Side-chain chemistry at the interface between a minibinder and TraF

The site on the conjugal transfer pilus assembly protein TraF, from Pseudomonadota, posed a problem of mixed chemistry. Its strands presented a largely nonpolar surface, while the neighbouring loops and helices were rich in arginine. A binder therefore had to cover a hydrophobic patch while accommodating long, positively charged side chains that are costly to remove from water. All structures and binding effects described here came from computation, not experiment.

The target sequence was: MQRPVSTVAKRAWLDNRKADRDAVLTNLSQRYGLFYFFAQSCGACEVFSPILRSVADSHRMAVMAVSMDGGPSRDFPRYVVDSGQRARMGISGNETPALVLFDTATRKTIPVGYGILSADEIMERIFTLTNTKVGSDY

The starting minibinder, of 88 residues, was: SVEELEELYLELENADDDDEEVGQVFFKILLFIEAKIEVLARMAREEGDEEAKEELRKYRKLYEKFKKKLEKHGVPGPTFTIVEGEEQ

Structure prediction before any mutation:
């Protein structure tokens, strides 16, 4: 006998959508990486860096950290200093934090977002940018 | 994957040495590989993950291949700054 079938089915459907997103994000780590542009002087970066670190670690996603002012981040102590890479990727302006998806197969970069994004926003934006046919926001 | 990056290396291997776009692709790929090596090294060390240890070996070998090719293009490879762990 099936109790509140519609309630159970709705919950299972929602859980399957999140599981699909998480599985996709984890598999993306073999093809995609994240360029993270930050600065030591950037207060918003202090808030965003641990969020990004947590999302990336949960999905084994590579983060290529780039400091715009040469200073470090507590969450990204191994980094390179920008020497024109941001501009060559078409990410104009001085906005930090900036998160950019790098597709190693197409060699293209795609902006994910600027400013402080929540963990869910990071994951959903990457999911959308890489899989426009699956799922919608709830 | 390592296999897809090896194919990319072969595709770019015969590119013109003064092609700036090729150099930028090598630079970005080197950054990606270095970041993957950090992830895999932590997994192999902290979790004893045998698959991560094998993948780490493959990525380290691939890193050296891309680095040598980038150096032939006259473009220095990425220089990493490390704030923690002063002994390097």
């Amino acid at each position: 006998m099936q109790r509140p079938v519609s309630t159970v089915a709705k919950r299972a459907w929602l859980d399957n959508r999140k599981a699909d997103r998480d599985a996709v994000l984890t598999n993306l780590s073999q093809r995609y990486g994240l360029f993270y542009f930050f600065a030591q002087s950037c207060g918003a970066c202090e808030v965003f860096s641990p969020i990004l670190r947590s999302v990336a670690d949960s999905h084994r996603m590579a983060v290529m950290a780039v400091s715009m002012d040469g200073g470090p981040s507590r969450d990204f102590p191994r980094y390179v200093v920008d020497s024109g890479q941001r501009a060559r990727m078409g990410i104009s302006g001085n906005e930090t934090p900036a998160l950019v998806l790098f597709d190693t197969a197409t060699r293209k970069t795609i902006p994910v977002g600027y400013g402080i994004l929540s963990a869910d926003e990071i994951m959903e934006r990457i999911f959308t940018l890489t899989n426009t046919k699956v799922g919608s926001d709830y | 994957s390592v296999e897809e990056l090896e194919e990319l290396y072969l595709e770019l291997e015969n590119a013109d040495d003064d092609d700036e776009e090729v150099g930028q692709v090598f630079f970005k790929i080197l950054l990606f590989i270095e970041a993957k090596i950090e992830v895999l090294a932590r997994m192999a060390r902290e979790e004893g993950d045998e698959e991560a240890k094998e993948e780490l070996r493959k990525y380290r070998k691939l890193y050296e291949k891309f680095k040598k090719k980038l150096e032939k293009h006259g473009v220095p490879g990425p220089t990493f700054t490390i704030v923690e762990g002063e002994e390097q």

In the starting model, the binder's second helix laid K28, I29, L31, F32 and A35 across the target strands, and its E34, E38 and R42 formed salt bridges nearby. The first helix reached target R107, while binder residues 80 to 83, in the tail, ran alongside a target loop and hydrogen bonded to its backbone. Each candidate carried one or more swaps in the binder and was made from, and compared with, the best design so far, termed the reference.

The binder carrying L5A+E20D+A35M+F80W was predicted to underperform the reference by a wide margin. Binder L5 and E20 had contributed little contact, whereas A35 had rested on target A62 and M64, and F80 on target R78 and V80. Enlarging the latter pair may have crowded the interface, but no reliable pose emerged to show this.

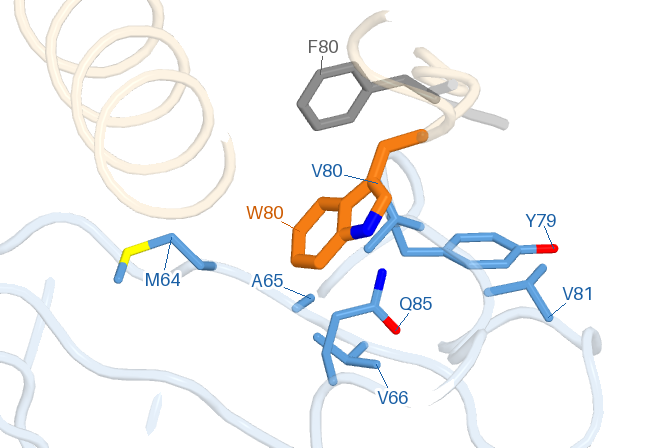
F80W laid onto the earlier pose near target M64, Y79 and V80, with the old side chain gray, the new one orange and target residues blue. Dashes in these pictures mark polar contacts in a single prediction; some don't hold up in repeat predictions, and the text doesn't count them.

The combination S1T+K28L+V39D+V83D was predicted to hurt binding severely. Binder K28 had stretched across target F35, M89 and F102, while V39 and V83 had met target R60 and P72, respectively. Shortening the lysine or charging the valine positions could have been responsible, although the complex was too uncertain to distinguish these possibilities.

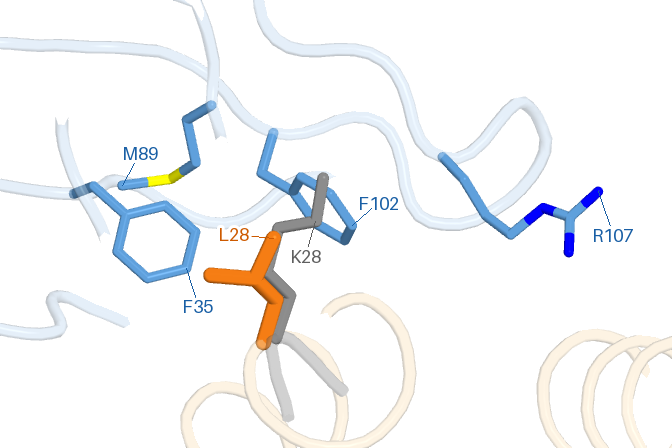
K28L with target F35, M89, F102 and R107.

With Q24V+E38L+F80D+E84M in place, the binder was expected to bind far worse. Binder V24 still met target R88 and M84 reached target R78, but L38 could not keep the salt bridge to that arginine, and D80 only grazed target V80. The pose shifted, and binder T81 lost its backbone hydrogen bond to target Y79, suggesting a weakened hold on the loop.

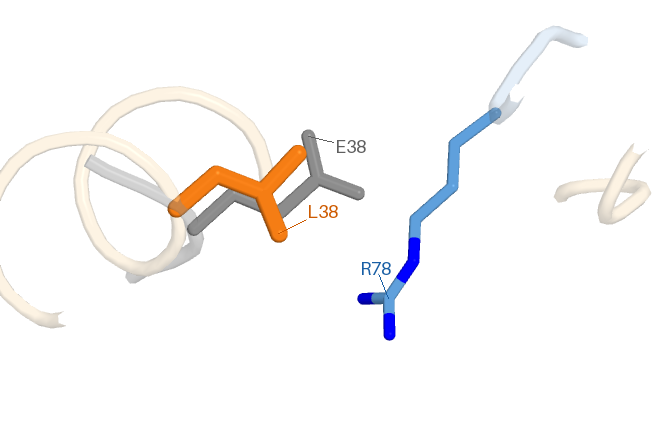
E38L beside target R78.

After E38M alone, the modelled binder held the target far more loosely than the reference did. Glutamate had both lain against target R78 and paired with its charge, whereas methionine offered length without charge. No dependable pose was obtained, but the result implied that the acid mattered.

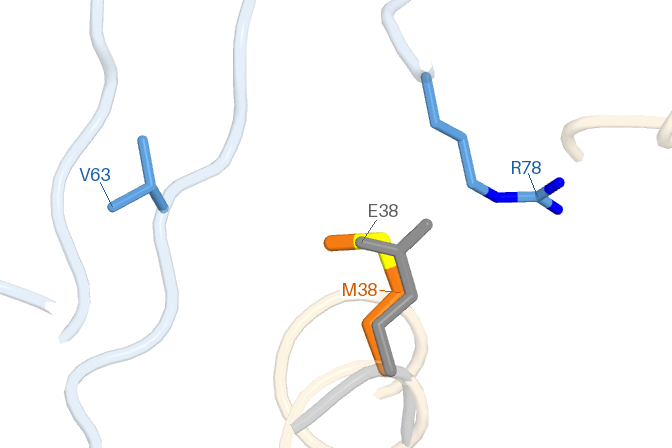
E38M laid onto the earlier pose, with target V63 and R78.

The candidate bearing only V39D fell far short of the reference in predicted binding. Valine had leaned on target R60, which aspartate scarcely reached, and binder K36 lost its hydrogen bond to the backbone of target S29. The short acid apparently gave up nonpolar contact without gaining a salt bridge in return.

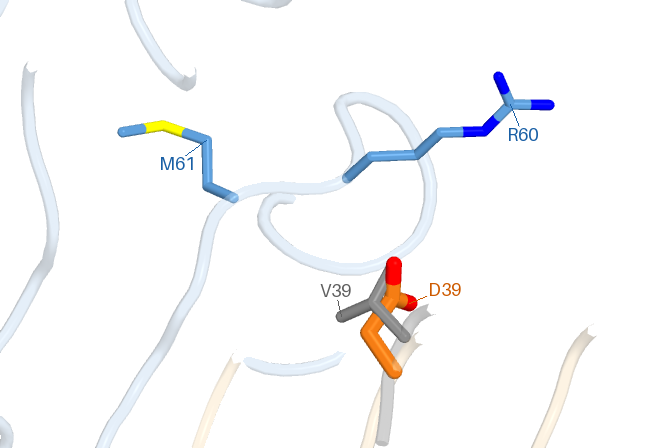
V39D with target R60 and M61.

The swap I29S left predicted binding essentially unchanged and was not retained. Isoleucine had contacted target F102 and T104, while serine merely brushed F102. Binder F32 picked up contact with F102 and binder Q24 bonded to the backbone of target R88, perhaps offsetting the losses here and in the tail.

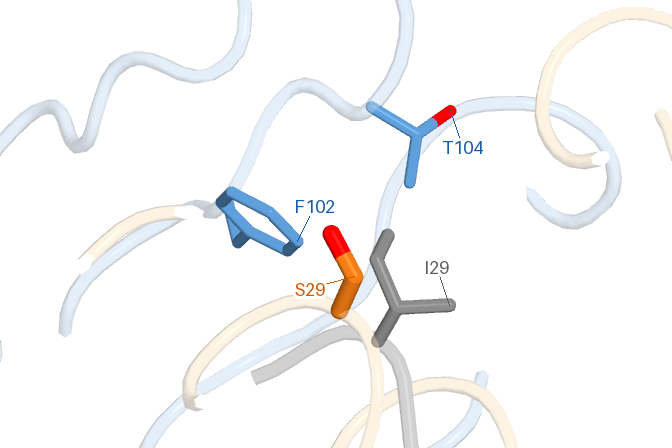
I29S with target F102 and T104.

With F32L in place, the binder was expected to bind worse. The phenylalanine ring had spanned target Y32, G33, A62, M64 and T104. Leucine kept G33 but otherwise turned to target F35 and F102. Because glycine leaves an open surface on a strand, a broad, flat ring probably covered this spot better than a branched chain could.

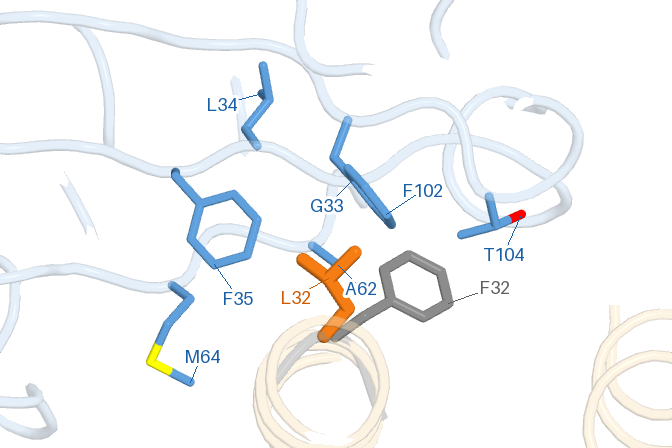
F32L among target G33, F35, A62, M64, F102 and T104.

After F32Y, the binder was predicted to hold the target more tightly, and this candidate became the reference. Tyrosine preserved the ring's contacts with target G33, A62, M64 and T104 and met F102 in place of target Y32. Elsewhere, binder D49 gained a salt bridge to target R60. The hydroxyl may have adjusted how the helix sat while the ring maintained coverage.

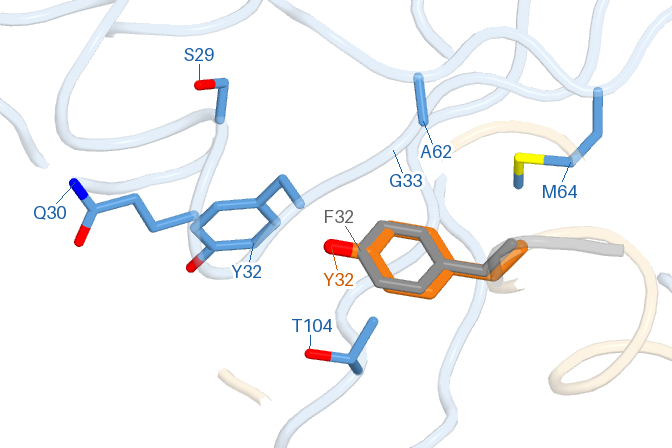
F32Y among target S29, Y32, G33, A62, M64 and T104.

The binder carrying M43N underperformed this new reference in computed binding. Methionine had lain against target R60, but the shorter, polar asparagine hardly touched it. Position 43 thus appeared to need enough reach to engage the arginine.

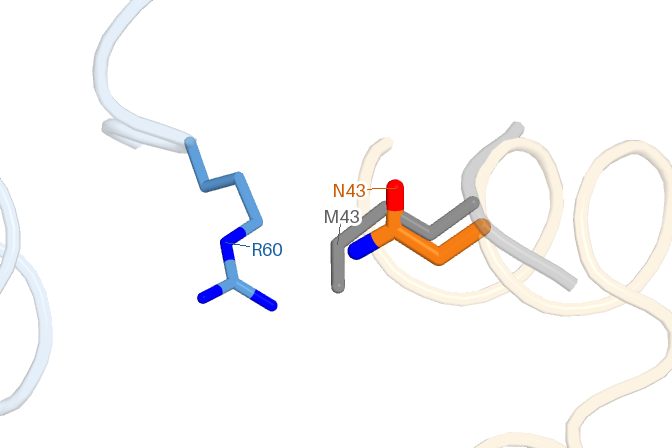
M43N beside target R60.

As for A35V, it was predicted to hurt binding greatly. The alanine methyl had fitted against target A62, V63 and M64, and the valine variant could not be placed with confidence. The helix probably approached the strand too closely here to admit a branched side chain, and valine also suits helices less well than alanine.

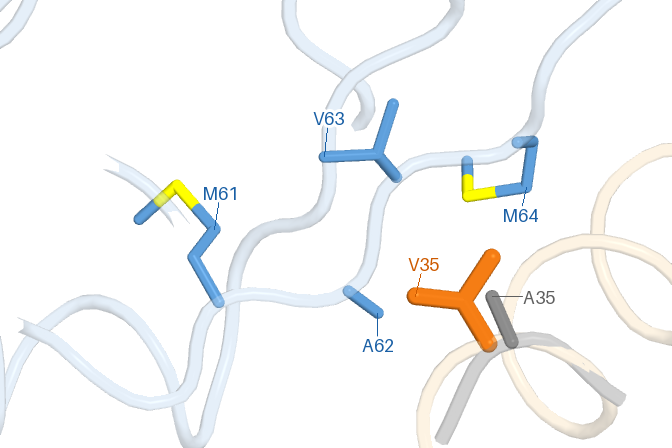
A35V laid onto the earlier pose, with target M61, A62, V63 and M64.

With K28M+K36Y+R42V+F80L in place, computed binding was far worse. The swaps replaced the lysine lying over target F35, M89 and F102, the lysine bonded to the backbone of target S29, the arginine paired with target D57, and the ring against target R78 and V80. In the absence of a credible pose, none could be singled out.

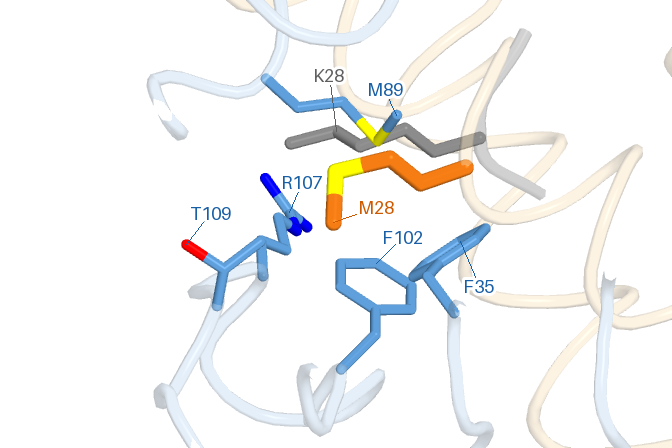
K28M with target F35, M89, F102, R107 and T109.

After Q24F, the modelled binder gripped the target more tightly than the reference, and the swap was carried forward with F32Y. Glutamine had contacted only target R88, whereas phenylalanine also reached Q85 and M89. Binder E20 gained a backbone hydrogen bond to target R88, although binder L31 lost target F35. The ring plausibly suited the nonpolar surface formed by the methionine and the aliphatic stems of its neighbours.

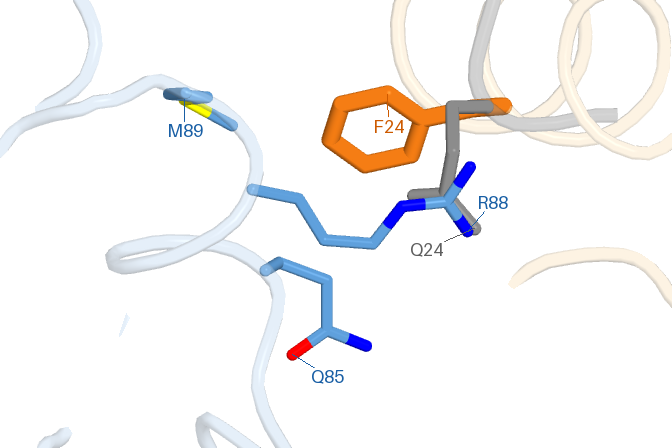
Q24F with target Q85, R88 and M89.

The candidate bearing E86L was predicted to bind far less well than the reference. Binder E86 had made no persistent contact with the target, and the variant had no well-defined pose. The contacts did not explain this result.

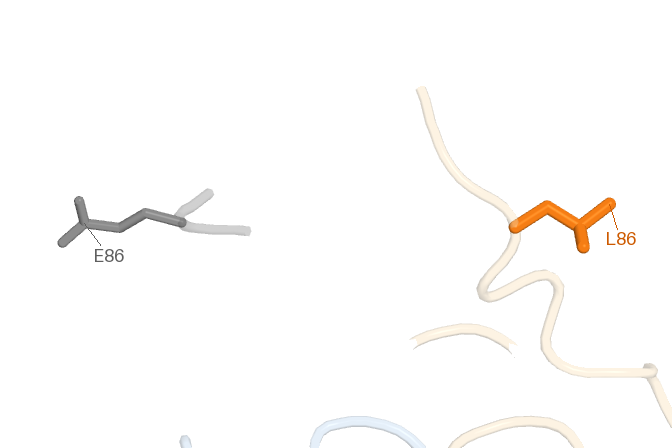
E86L laid onto the earlier pose, with no target residue close enough to be drawn.

The set E34G+A35V+F80I+I82V was predicted to damage binding heavily. The salt bridge from binder E34 to target R78 disappeared, and the binder adopted a different pose, with V35 against target Q30 and T104, and I80 and V82 against target A62. A35V had already been harmful alone, though glycine may also have destabilized the helix.

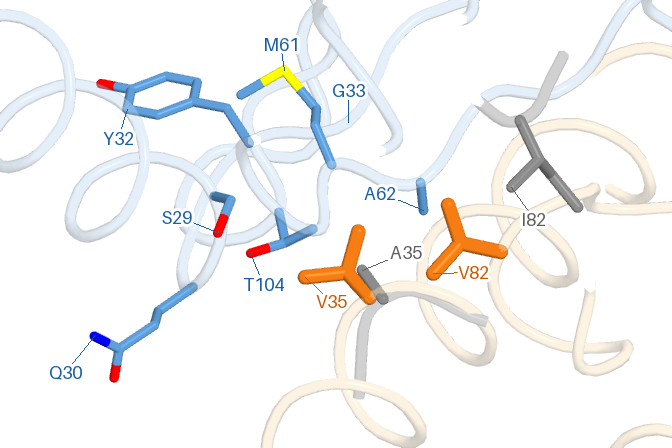
A35V and I82V, with the old binder laid onto the new pose near target Q30, A62 and T104.

With E21D+V39I+M43E+V83Y in place, the binder was expected to bind better, and all four swaps entered the reference. Binder D21 formed a salt bridge to target R88, which E21 had only skimmed. I39 maintained contact with target R60, while E43 both lay along that arginine and paired with its charge. Y83 kept the contact with target P72 and the backbone bond to P77, and added packing against R74 and P77. Better charge pairing and wider loop coverage presumably outweighed some lost contacts elsewhere, but no individual swap could be credited.

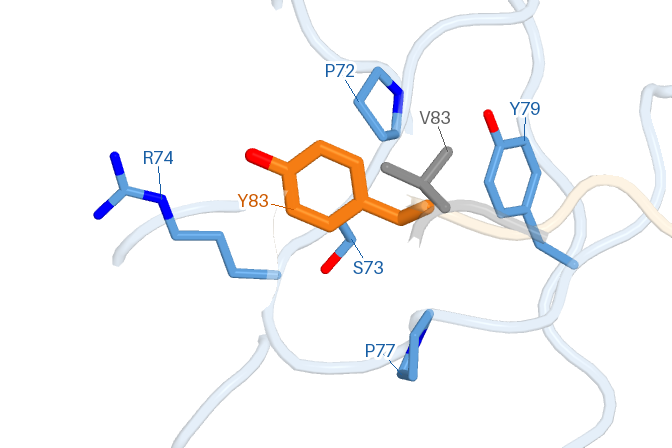
V83Y with target P72, S73, R74, P77 and Y79.

After E38K, the predicted hold on the target was far looser than that of the reference. Binder E38 had by then only marginal contact with target R78, yet the lysine variant yielded no trustworthy pose. Taken with E38M, this suggested that negative charge near the arginine was useful even without a steady salt bridge, and that lysine introduced repulsion.

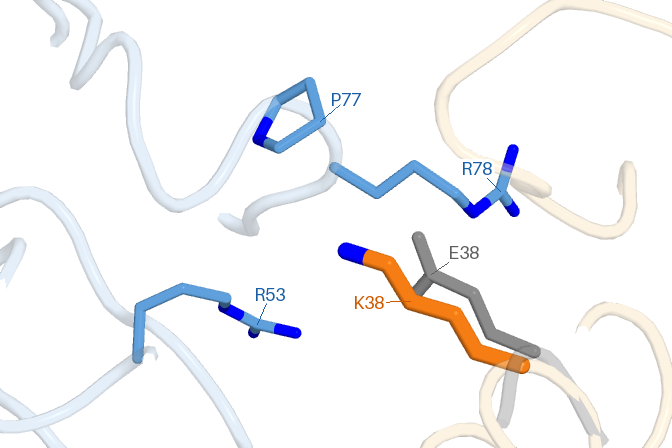
E38K laid onto the earlier pose, with target R53, P77 and R78.

The binder carrying T79D underperformed the reference in modelled binding. Light contact with target Y79 and V80 gave way to equally light contact with S83 and Q85. More tellingly, the backbone bond to target Y79 passed from binder T81 to Y83, and binder F80 lost target V80. The swap seemed to act by shifting the tail's alignment along the loop.

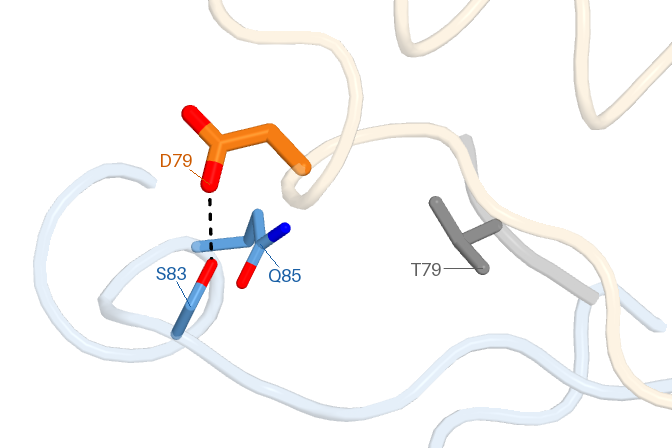
T79D, with the old binder laid onto the new pose near target S83 and Q85.

The combination F24M+F27W+E43F+P78R was predicted to hurt binding. Binder W27 gained target F35, but M24 lost target M89, and F43 touched target R60 without a salt bridge. The new binder R78 found no stable partner, and the bond to target Y79 again moved from binder T81 to Y83. Any of these changes might have contributed.

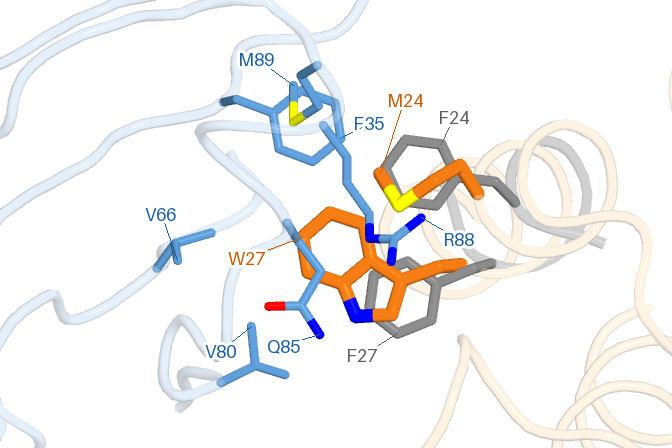
F24M and F27W with target F35, V80, Q85, R88 and M89.

With A35V placed alone in the updated reference, the binder was expected to bind far worse. Alanine had sat against target A62, whereas valine met target T104 in a different pose. This supported the inference that the original arrangement had no room for a larger residue.

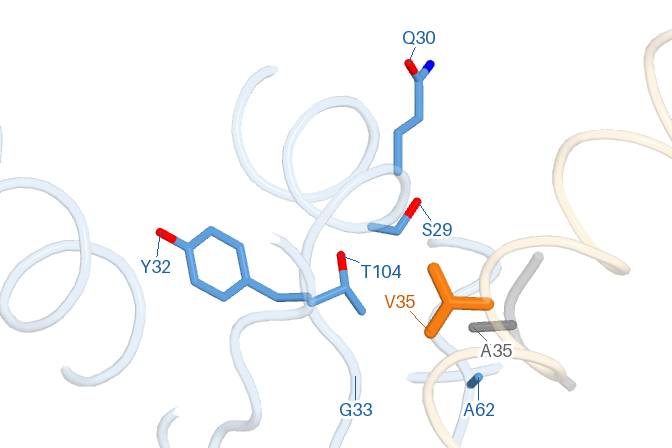
A35V, with the old binder laid onto the new pose near target Q30, G33, A62 and T104.

The best design overall carried E21D+Q24F+F32Y+V39I+M43E+V83Y. It was predicted to bind far better than the starting design, and its interface was modelled with confidence.

Its sequence was: SVEELEELYLELENADDDDEDVGFVFFKILLYIEAKIEILAREAREEGDEEAKEELRKYRKLYEKFKKKLEKHGVPGPTFTIYEGEEQ

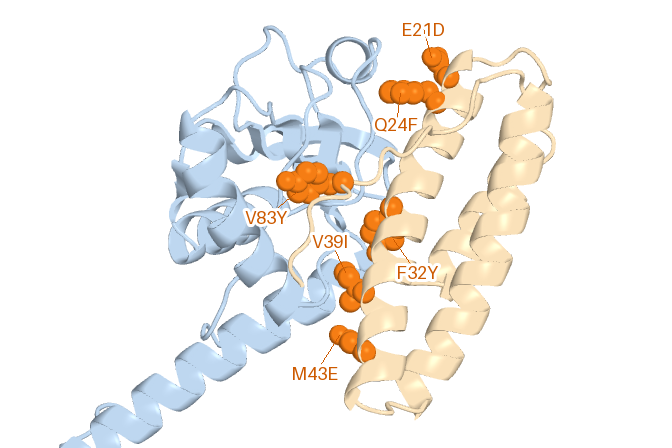
The whole final complex, with the target pale blue, the binder pale orange and side chains that differ from the start as orange spheres.

Taken together, the predictions favored a helix seated closely on the target strands, with alanine at binder position 35 and aromatic rings at 24 and 32. Phenylalanine at 24 covered target Q85, R88 and M89. Tyrosine at 32 covered target G33 and its surroundings and, in the final model, hydrogen bonded to the backbone of target S29. These were the only gains isolated by single swaps. Binder K28, L31 and K36 also lined the interface, though none was varied alone, while position 29 tolerated serine.

Around this core, the predictions favored acids near the target arginines, with binder position 21 facing R88, positions 34 and 38 near R78, and a long acid at 43 along R60. Position 39, although also beside target R60, was better served by valine or isoleucine than by aspartate. The favored tail kept the backbone bonds of binder residues 81 and 83 to the target loop and carried rings at 80 and 83. The changes to avoid, on these predictions, were added bulk at 35, loss of the ring at 32, loss of the acid at 38, short polar residues at 39 or 43, and swaps that shifted the tail, along with E86L, whose cost remained unexplained.